The target is a stretch of NAD(P) transhydrogenase subunit beta, possibly a single domain. The site is mostly helical, with a few loop residues, and mixes exposed hydrophobic side chains with acidic ones.

Target sequence: MLIKIDETLAKQVCDELHIDETDEELATVTALLNGSQAIIDDSIELAIYPDIVDNPLYTRAIITLCQSLYYDRNLATGQPKAVILMVDHLNSICLAKEADTDGSK

Starting binder, a nanobody: QVQLVESGGGLVQPGGSLRLSCAASGFDNSLSIMTWVRQAPGKGPEWIAVIFGLGTQYRTDSTKGRFTISRDNAKNTLYLQMTSLKPEDTALYYCAKIKAFRREIVYRGPGTQVTVSS

Predicted structure:
Amino acid sequence: MLIKIDETLAKQVCDELHIDETDEELATVTALLNGSQAIIDDSIELAIYPDIVDNPLYTRAIITLCQSLYYDRNLATGQPKAVILMVDHLNSICLAKEADTDGSK
Amino acid sequence: QVQLVESGGGLVQPGGSLRLSCAASGFDNSLSIMTWVRQAPGKGPEWIAVIFGLGTQYRTDSTKGRFTISRDNAKNTLYLQMTSLKPEDTALYYCAKIKAFRREIVYRGPGTQVTVSS
Repeated sequence: MLIKIDETLAKQVCDELHIDETDEELATVTALLNGSQAIIDDSIELAIYPDIVDNPLYTRAIITLCQSLYYDRNLATGQPKAVILMVDHLNSICLAKEADTDGSK
Repeated sequence: QVQLVESGGGLVQPGGSLRLSCAASGFDNSLSIMTWVRQAPGKGPEWIAVIFGLGTQYRTDSTKGRFTISRDNAKNTLYLQMTSLKPEDTALYYCAKIKAFRREIVYRGPGTQVTVSS
């Protein structure tokens, strides 16, 4: 099932960060989730293998990036290694699917 | 704005070594699959190697054991270490961000010339 950015996901982020689910925090987290999704979508090839969004690491990468941005808007320490690992894994699946559909290796 | 700028090429004798660098800006290199490609005069492009964000890499057989790809995500920089260079390695070398589907290039740099000659 495709994951969309909604209030349920925003509340999950707040719970994981141990912050109050005020209207202000939910709006902030929602905005960061949408920004994080845009970054992750630009990093993987959704048009080539749209079902990659069903992999649990897709949603986890978005959440993890959002949580990092919540405390560090500029990512002064760089991308979290966990996000890079998840994106690498998702992309390895995309490359495998590309090879299968192309019929070559 | 996205930019890739290669450096480190030049004239080298057979058996020599070179280290190429590729400076990236305008996108988050650490989340991108990056690659080195070479193109000899009168030939099509040849994919040398690809590298994932945390360093997993795949290389062609023709340069395996002589060329090493690496990345430094903190510096947004990609490297190609070349050893035991041969005249047939003479080419324009460039780095690229690839699109996973059919390994299409999304962005590439202008390249750095490597010439291996006595």

Every structure and binding outcome here comes from computation rather than measurement. Residues are numbered sequentially along each chain, not by an antibody scheme. Each design makes one swap in the current lead, which is initially the starting nanobody.

The first swap is R103Y in CDR3, where Arg103 only grazes the target's Glu98. Relative to the current lead, it gives an equivalent predicted binder. Tyr103 rests against target Leu95, but that contact seems to add little, and arginine stays.

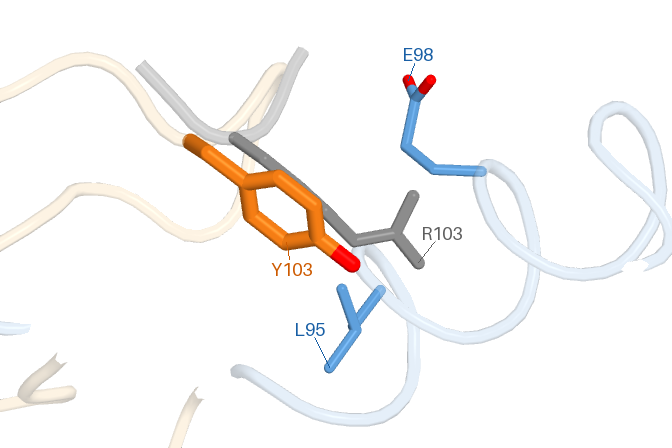
R103Y beside target Leu95 and Glu98, with the old side chain in gray, the new one in orange and target residues in blue. In every panel, a dashed line is a polar contact in that particular model; the description keeps to bonds found in a majority of the models.

R102K changes the neighbouring Arg102, which forms a salt bridge with the target's Asp102. Carrying it, the nanobody is expected to bind like the current lead. Lysine keeps the bridge and adds a backbone hydrogen bond to target Glu98, so either positive residue seems to serve. The lead is unchanged.

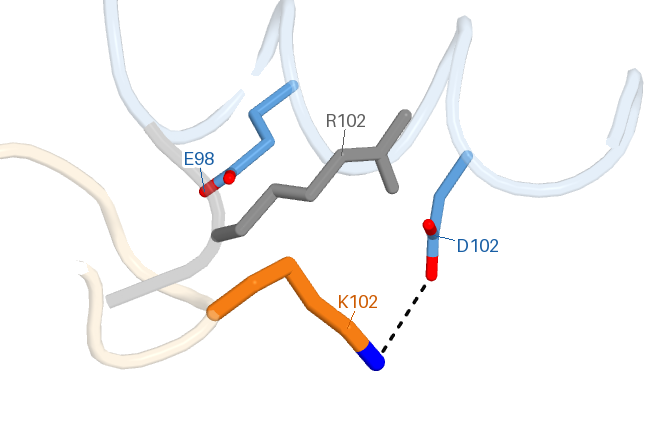
R102K with target Glu98 and Asp102.

In CDR2, F52H replaces a phenylalanine lying across target Asp88, Asn91, Ser92 and Leu95. Predicted affinity falls sharply, and the swap is dropped. No reliable bound arrangement emerges; the smaller, more polar histidine probably covers this helix face poorly.

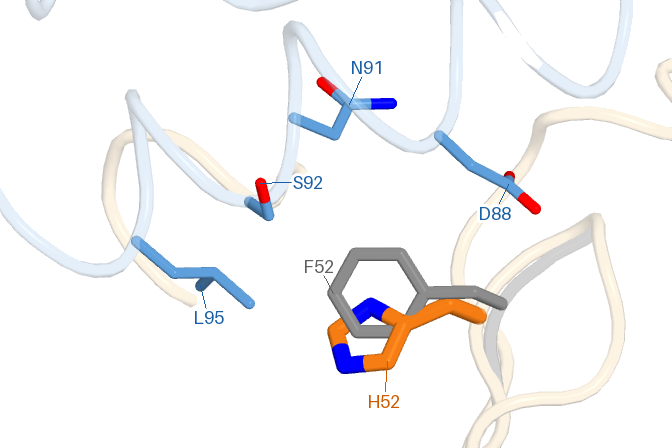
F52H laid onto the earlier design's pose, with target Asp88, Asn91, Ser92 and Leu95.

Next door, Gly53 hydrogen-bonds through its backbone to target Asp88. If you make G53R, modelled binding goes down steeply, so glycine stays. The variant cannot be placed with confidence, perhaps because arginine crowds the interface or distorts the loop, despite its complementary charge.

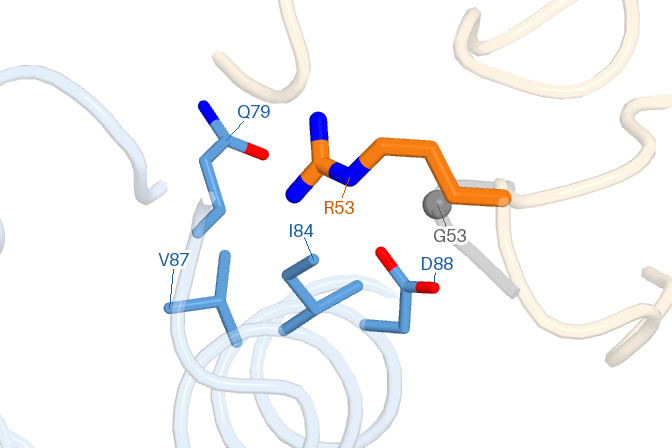
G53R with target Gln79, Ile84, Val87 and Asp88.

R103E reverses the charge of the CDR3 arginine that brushes target Glu98. It makes the nanobody a far poorer predicted binder and is discarded. There is no trustworthy complex to inspect. Since tyrosine is tolerated here, repulsion from the acidic target surface is a likelier cause than loss of the arginine.

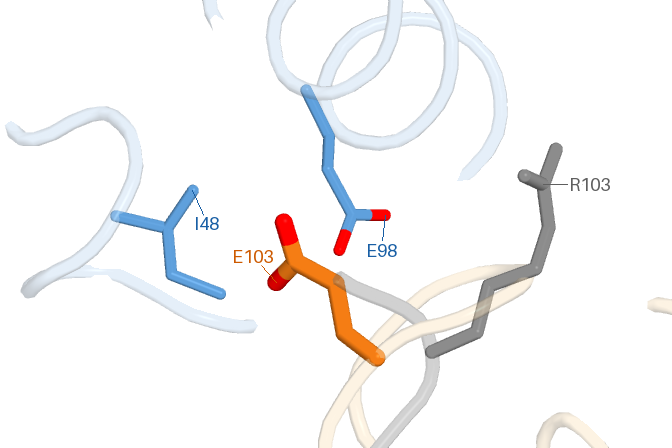
R103E overlaid on the earlier design's pose, near target Ile48 and Glu98.

A100L enlarges a CDR3 alanine that hardly reaches target Glu45, Ile48 and Glu98. With it, the nanobody is predicted to bind far better, and this design becomes the current lead. Leu100 sits against target Glu45 and Leu95 and makes a backbone hydrogen bond to Glu45. The binder's Lys99 gains hydrogen bonds to the backbone of target Asp42 and Ile44. Its Phe101 picks up target Ala47 while no longer resting on Glu98, and its Phe52 loses target Leu95. Leucine plausibly fills a gap and seats CDR3 against the target's loop.

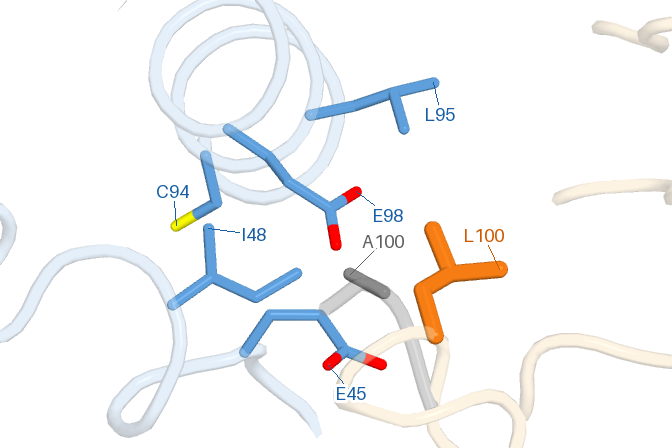
A100L among target Glu45, Ile48, Cys94, Leu95 and Glu98.

In CDR1, S30F replaces a serine that touches target Ile84. Computed affinity drops far below the current lead's. Phe30 contacts target Gln79 as well as Ile84, but the binder's Leu31 loses Gln79, suggesting that the ring intrudes on its neighbour. Serine is kept.

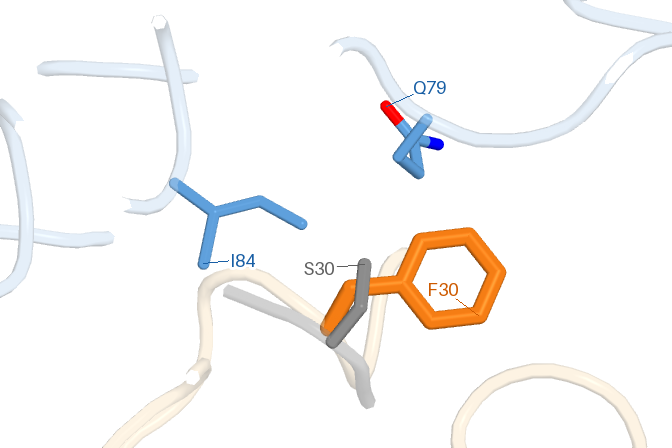
S30F with target Gln79 and Ile84.

F52H now goes into the Leu100 background, where Phe52 covers target Asp88, Asn91 and Ser92. Predicted binding goes down sharply, again without a dependable pose. The improved CDR3 apparently cannot make up for losing this phenyl ring, which stays.

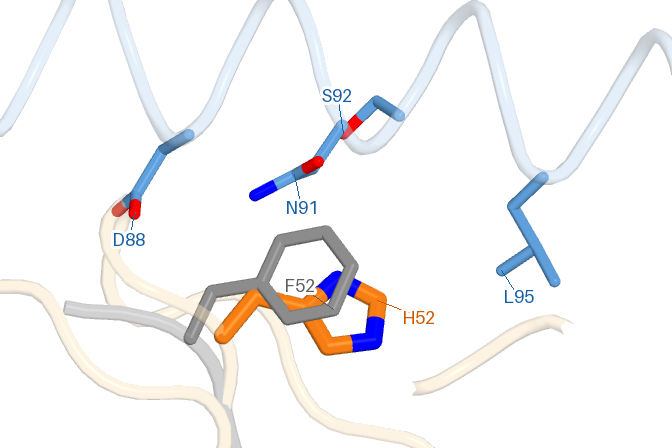
F52H placed on the earlier design's pose, beside target Asp88, Asn91, Ser92 and Leu95.

L54G removes a CDR2 side chain that lies against target Lys81, Ile84 and Leu85 while its backbone hydrogen-bonds to Asp88. The swap yields a better predicted binder, which takes over as the current lead. Gly54 keeps the backbone bond, the binder's Gly55 and Thr56 add their own to Asp88, and its Ser30 reaches target Gln79. Glycine probably lets the loop curl around the carboxylate, which would outweigh the lost hydrophobic contact.

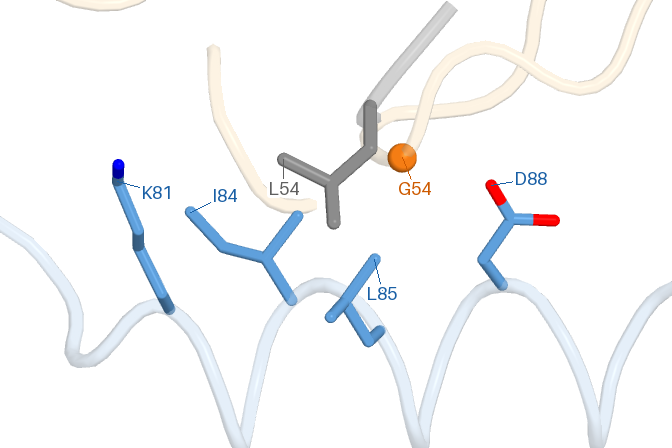
L54G with target Lys81, Ile84, Leu85 and Asp88.

L100V shortens the CDR3 leucine that touches target Glu45 and Leu95 and hydrogen-bonds to Glu45. Carrying it, the nanobody is expected to bind worse, so leucine remains. Val100 shifts to target Ala47 and Ile48, and the binder's Phe52 and Phe101 take up Leu95. The Glu45 bond disappears, as do Lys99's bonds to the target backbone and Ser30's contact with target Ile84. A short, beta-branched residue seems to seat the loop less well.

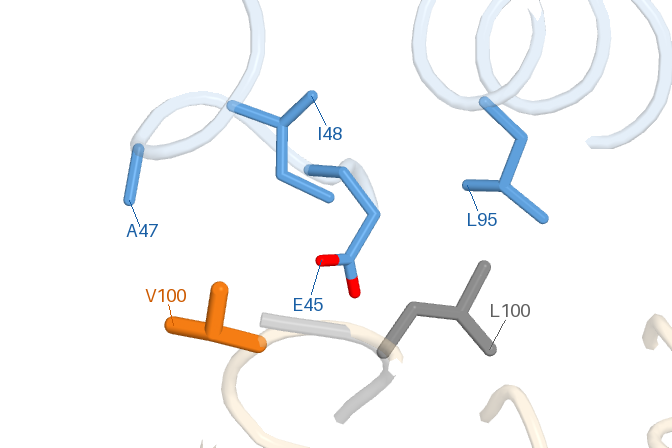
L100V with target Glu45, Ala47, Ile48 and Leu95.

F101Y adds a hydroxyl to the CDR3 phenylalanine that rests on target Ala47 and Ile48 and makes a backbone hydrogen bond to Glu45. Predicted affinity roughly matches the current lead's. Tyrosine makes the same contacts, so the hydroxyl appears to be merely tolerated, and Phe101 is retained.

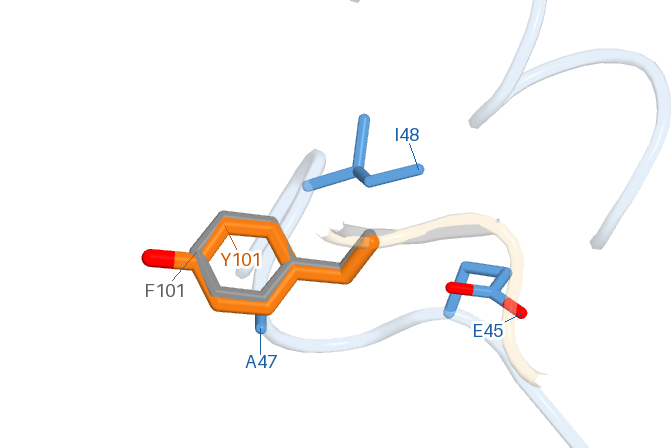
F101Y with target Glu45, Ala47 and Ile48.

F101L trades that same ring, over target Ala47 and Ile48, for an aliphatic side chain. If you make this swap, modelled binding goes down, and the lead stands. Leu101 keeps the Glu45 bond and the Ile48 contact but misses Ala47. Together with the tyrosine result, this suggests that an aromatic ring spans the patch better.

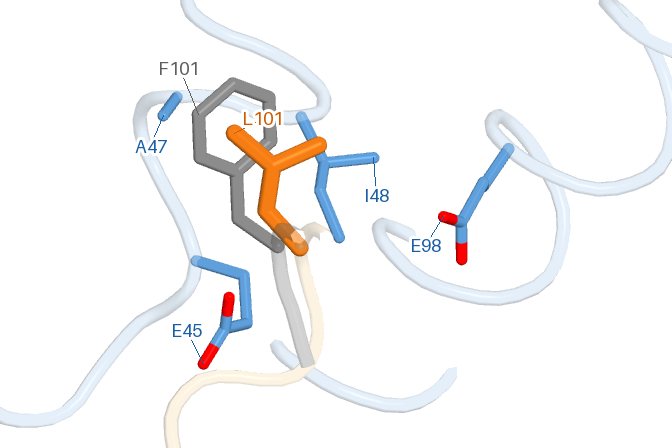
F101L with target Glu45, Ala47, Ile48 and Glu98.

I33G strips the side chain from a CDR1 isoleucine that leans on target Glu45. The result is a far poorer predicted binder, which is set aside. Gly33 has no lasting target contact, and the binder's Phe52 exchanges target Asp88 for Leu95. Isoleucine may therefore help position that ring as well as touching the target itself.

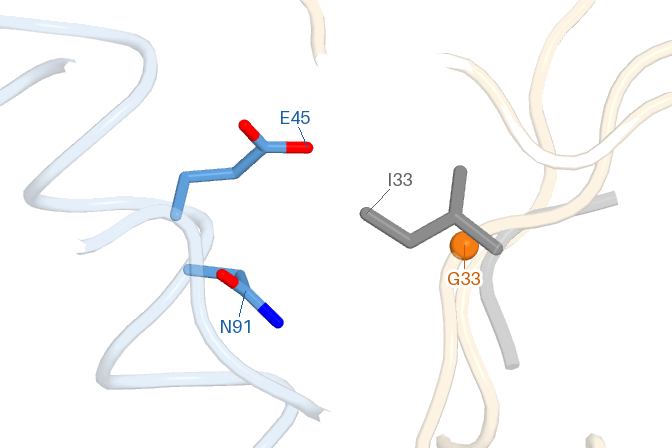
I33G with target Glu45 and Asn91.

L100R puts a positive charge where the binder's leucine meets target Glu45 and Leu95. This design is predicted to bind worse than the current lead and is not kept. Arg100 holds only the backbone bond to Glu45, and the binder's Phe101 leaves target Ala47 and Ile48 for Leu95. A new salt bridge from binder Arg103 to target Glu98 apparently does not repay the disturbed packing.

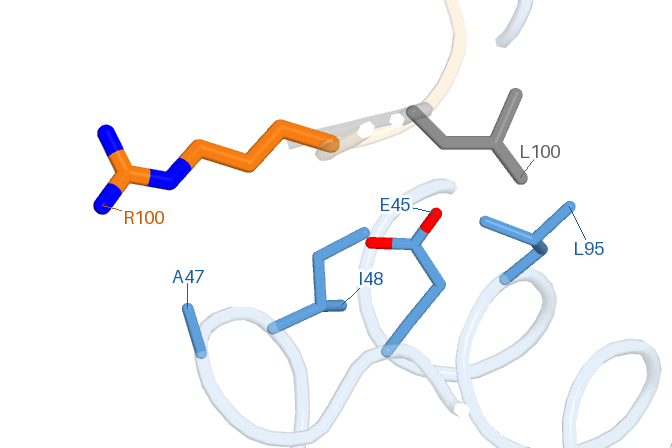
L100R with target Glu45, Ala47, Ile48 and Leu95.

In CDR2, T56D replaces a threonine that hydrogen-bonds to target Asp88 through both backbone and side chain. Computed affinity decreases greatly, so threonine stays. Asp56 makes no persistent contact, the binder's Gly55 loses its Asp88 bond, and its Tyr58 comes off target Leu95. Repulsion between the carboxylates probably pushes the loop away.

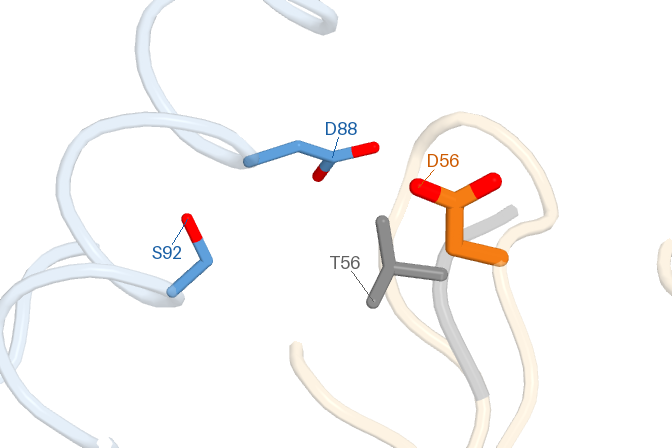
T56D with target Asp88 and Ser92.

Asn29 in CDR1 has no stable contact with the target. If you make N29F, predicted binding goes up, and the swap joins the current lead. Phe29 has no stable contact either, so the interface does not explain the gain. The ring might support CDR1 from within, but that is conjecture.

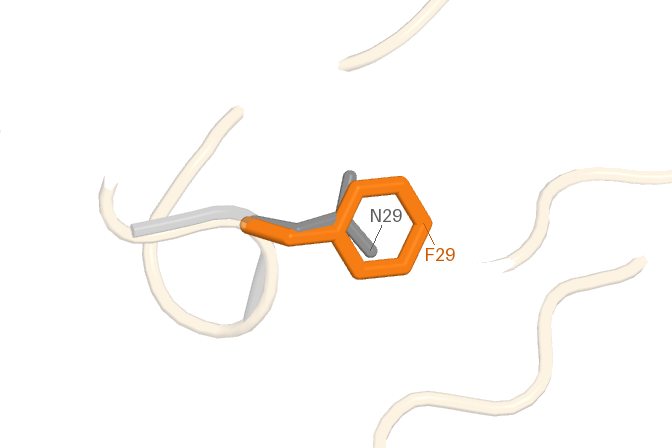
N29F, with no target residue close enough to be drawn.

G55V adds a branched side chain to a CDR2 glycine whose backbone bonds to target Asp88. Relative to the current lead, it makes a far poorer predicted binder and is left out. No convincing bound structure is found; valine may be unable to adopt the turn that glycine allows.

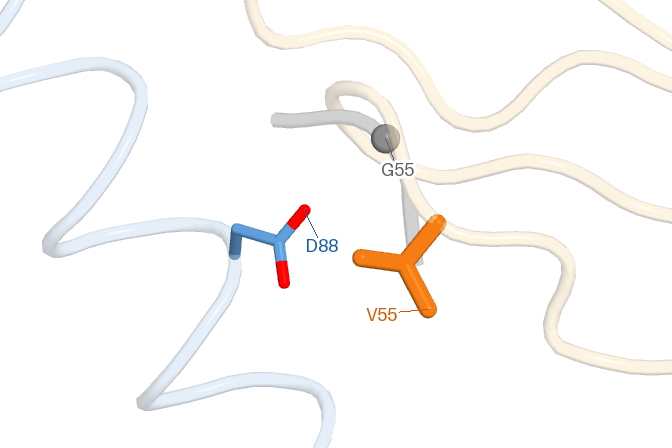
G55V superimposed on the earlier design's pose, with target Asp88.

The best design overall is N29F+L54G+A100L. It is predicted to bind far better than the start, with a confidently modelled interface.

Its sequence: QVQLVESGGGLVQPGGSLRLSCAASGFDFSLSIMTWVRQAPGKGPEWIAVIFGGGTQYRTDSTKGRFTISRDNAKNTLYLQMTSLKPEDTALYYCAKIKLFRREIVYRGPGTQVTVSS

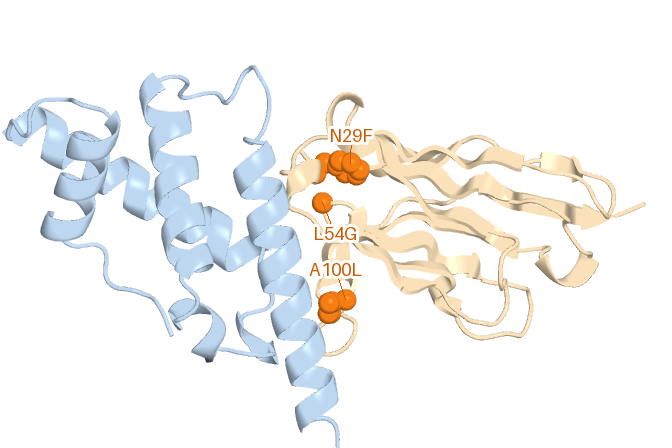
The whole final complex, with the target in pale blue, the binder in pale orange and the side chains that differ from the start as orange spheres.

For this target, the predictions favor a CDR2 that wraps target Asp88 in hydrogen bonds. On the binder, that means glycines at 53 to 55, threonine at 56, and Phe52 lying along the helix. Freedom for the backbone appears more useful at 54 than leucine's packing.

In CDR3, they favor leucine at 100, between target Glu45 and Leu95, and phenylalanine or tyrosine at 101, over target Ala47 and Ile48. The binder's Lys99 bonds to the target backbone and its Lys97 pairs with target Asp42, though neither is varied here. Position 102 accepts arginine or lysine, and 103 accepts arginine or tyrosine.

In CDR1, they favor phenylalanine at 29, a small serine at 30 and hydrophobic bulk at 33, while the unvaried Leu31 covers target Val83, Ile84 and Val87.

The binder changes to avoid, by these predictions, are acidic residues at 56 or 103, bulky ones at 30, 53 or 55, histidine at 52, glycine at 33, leucine at 101, and shorter or positively charged side chains at 100. Even against this acidic surface, added positive charge seems no substitute for a good fit.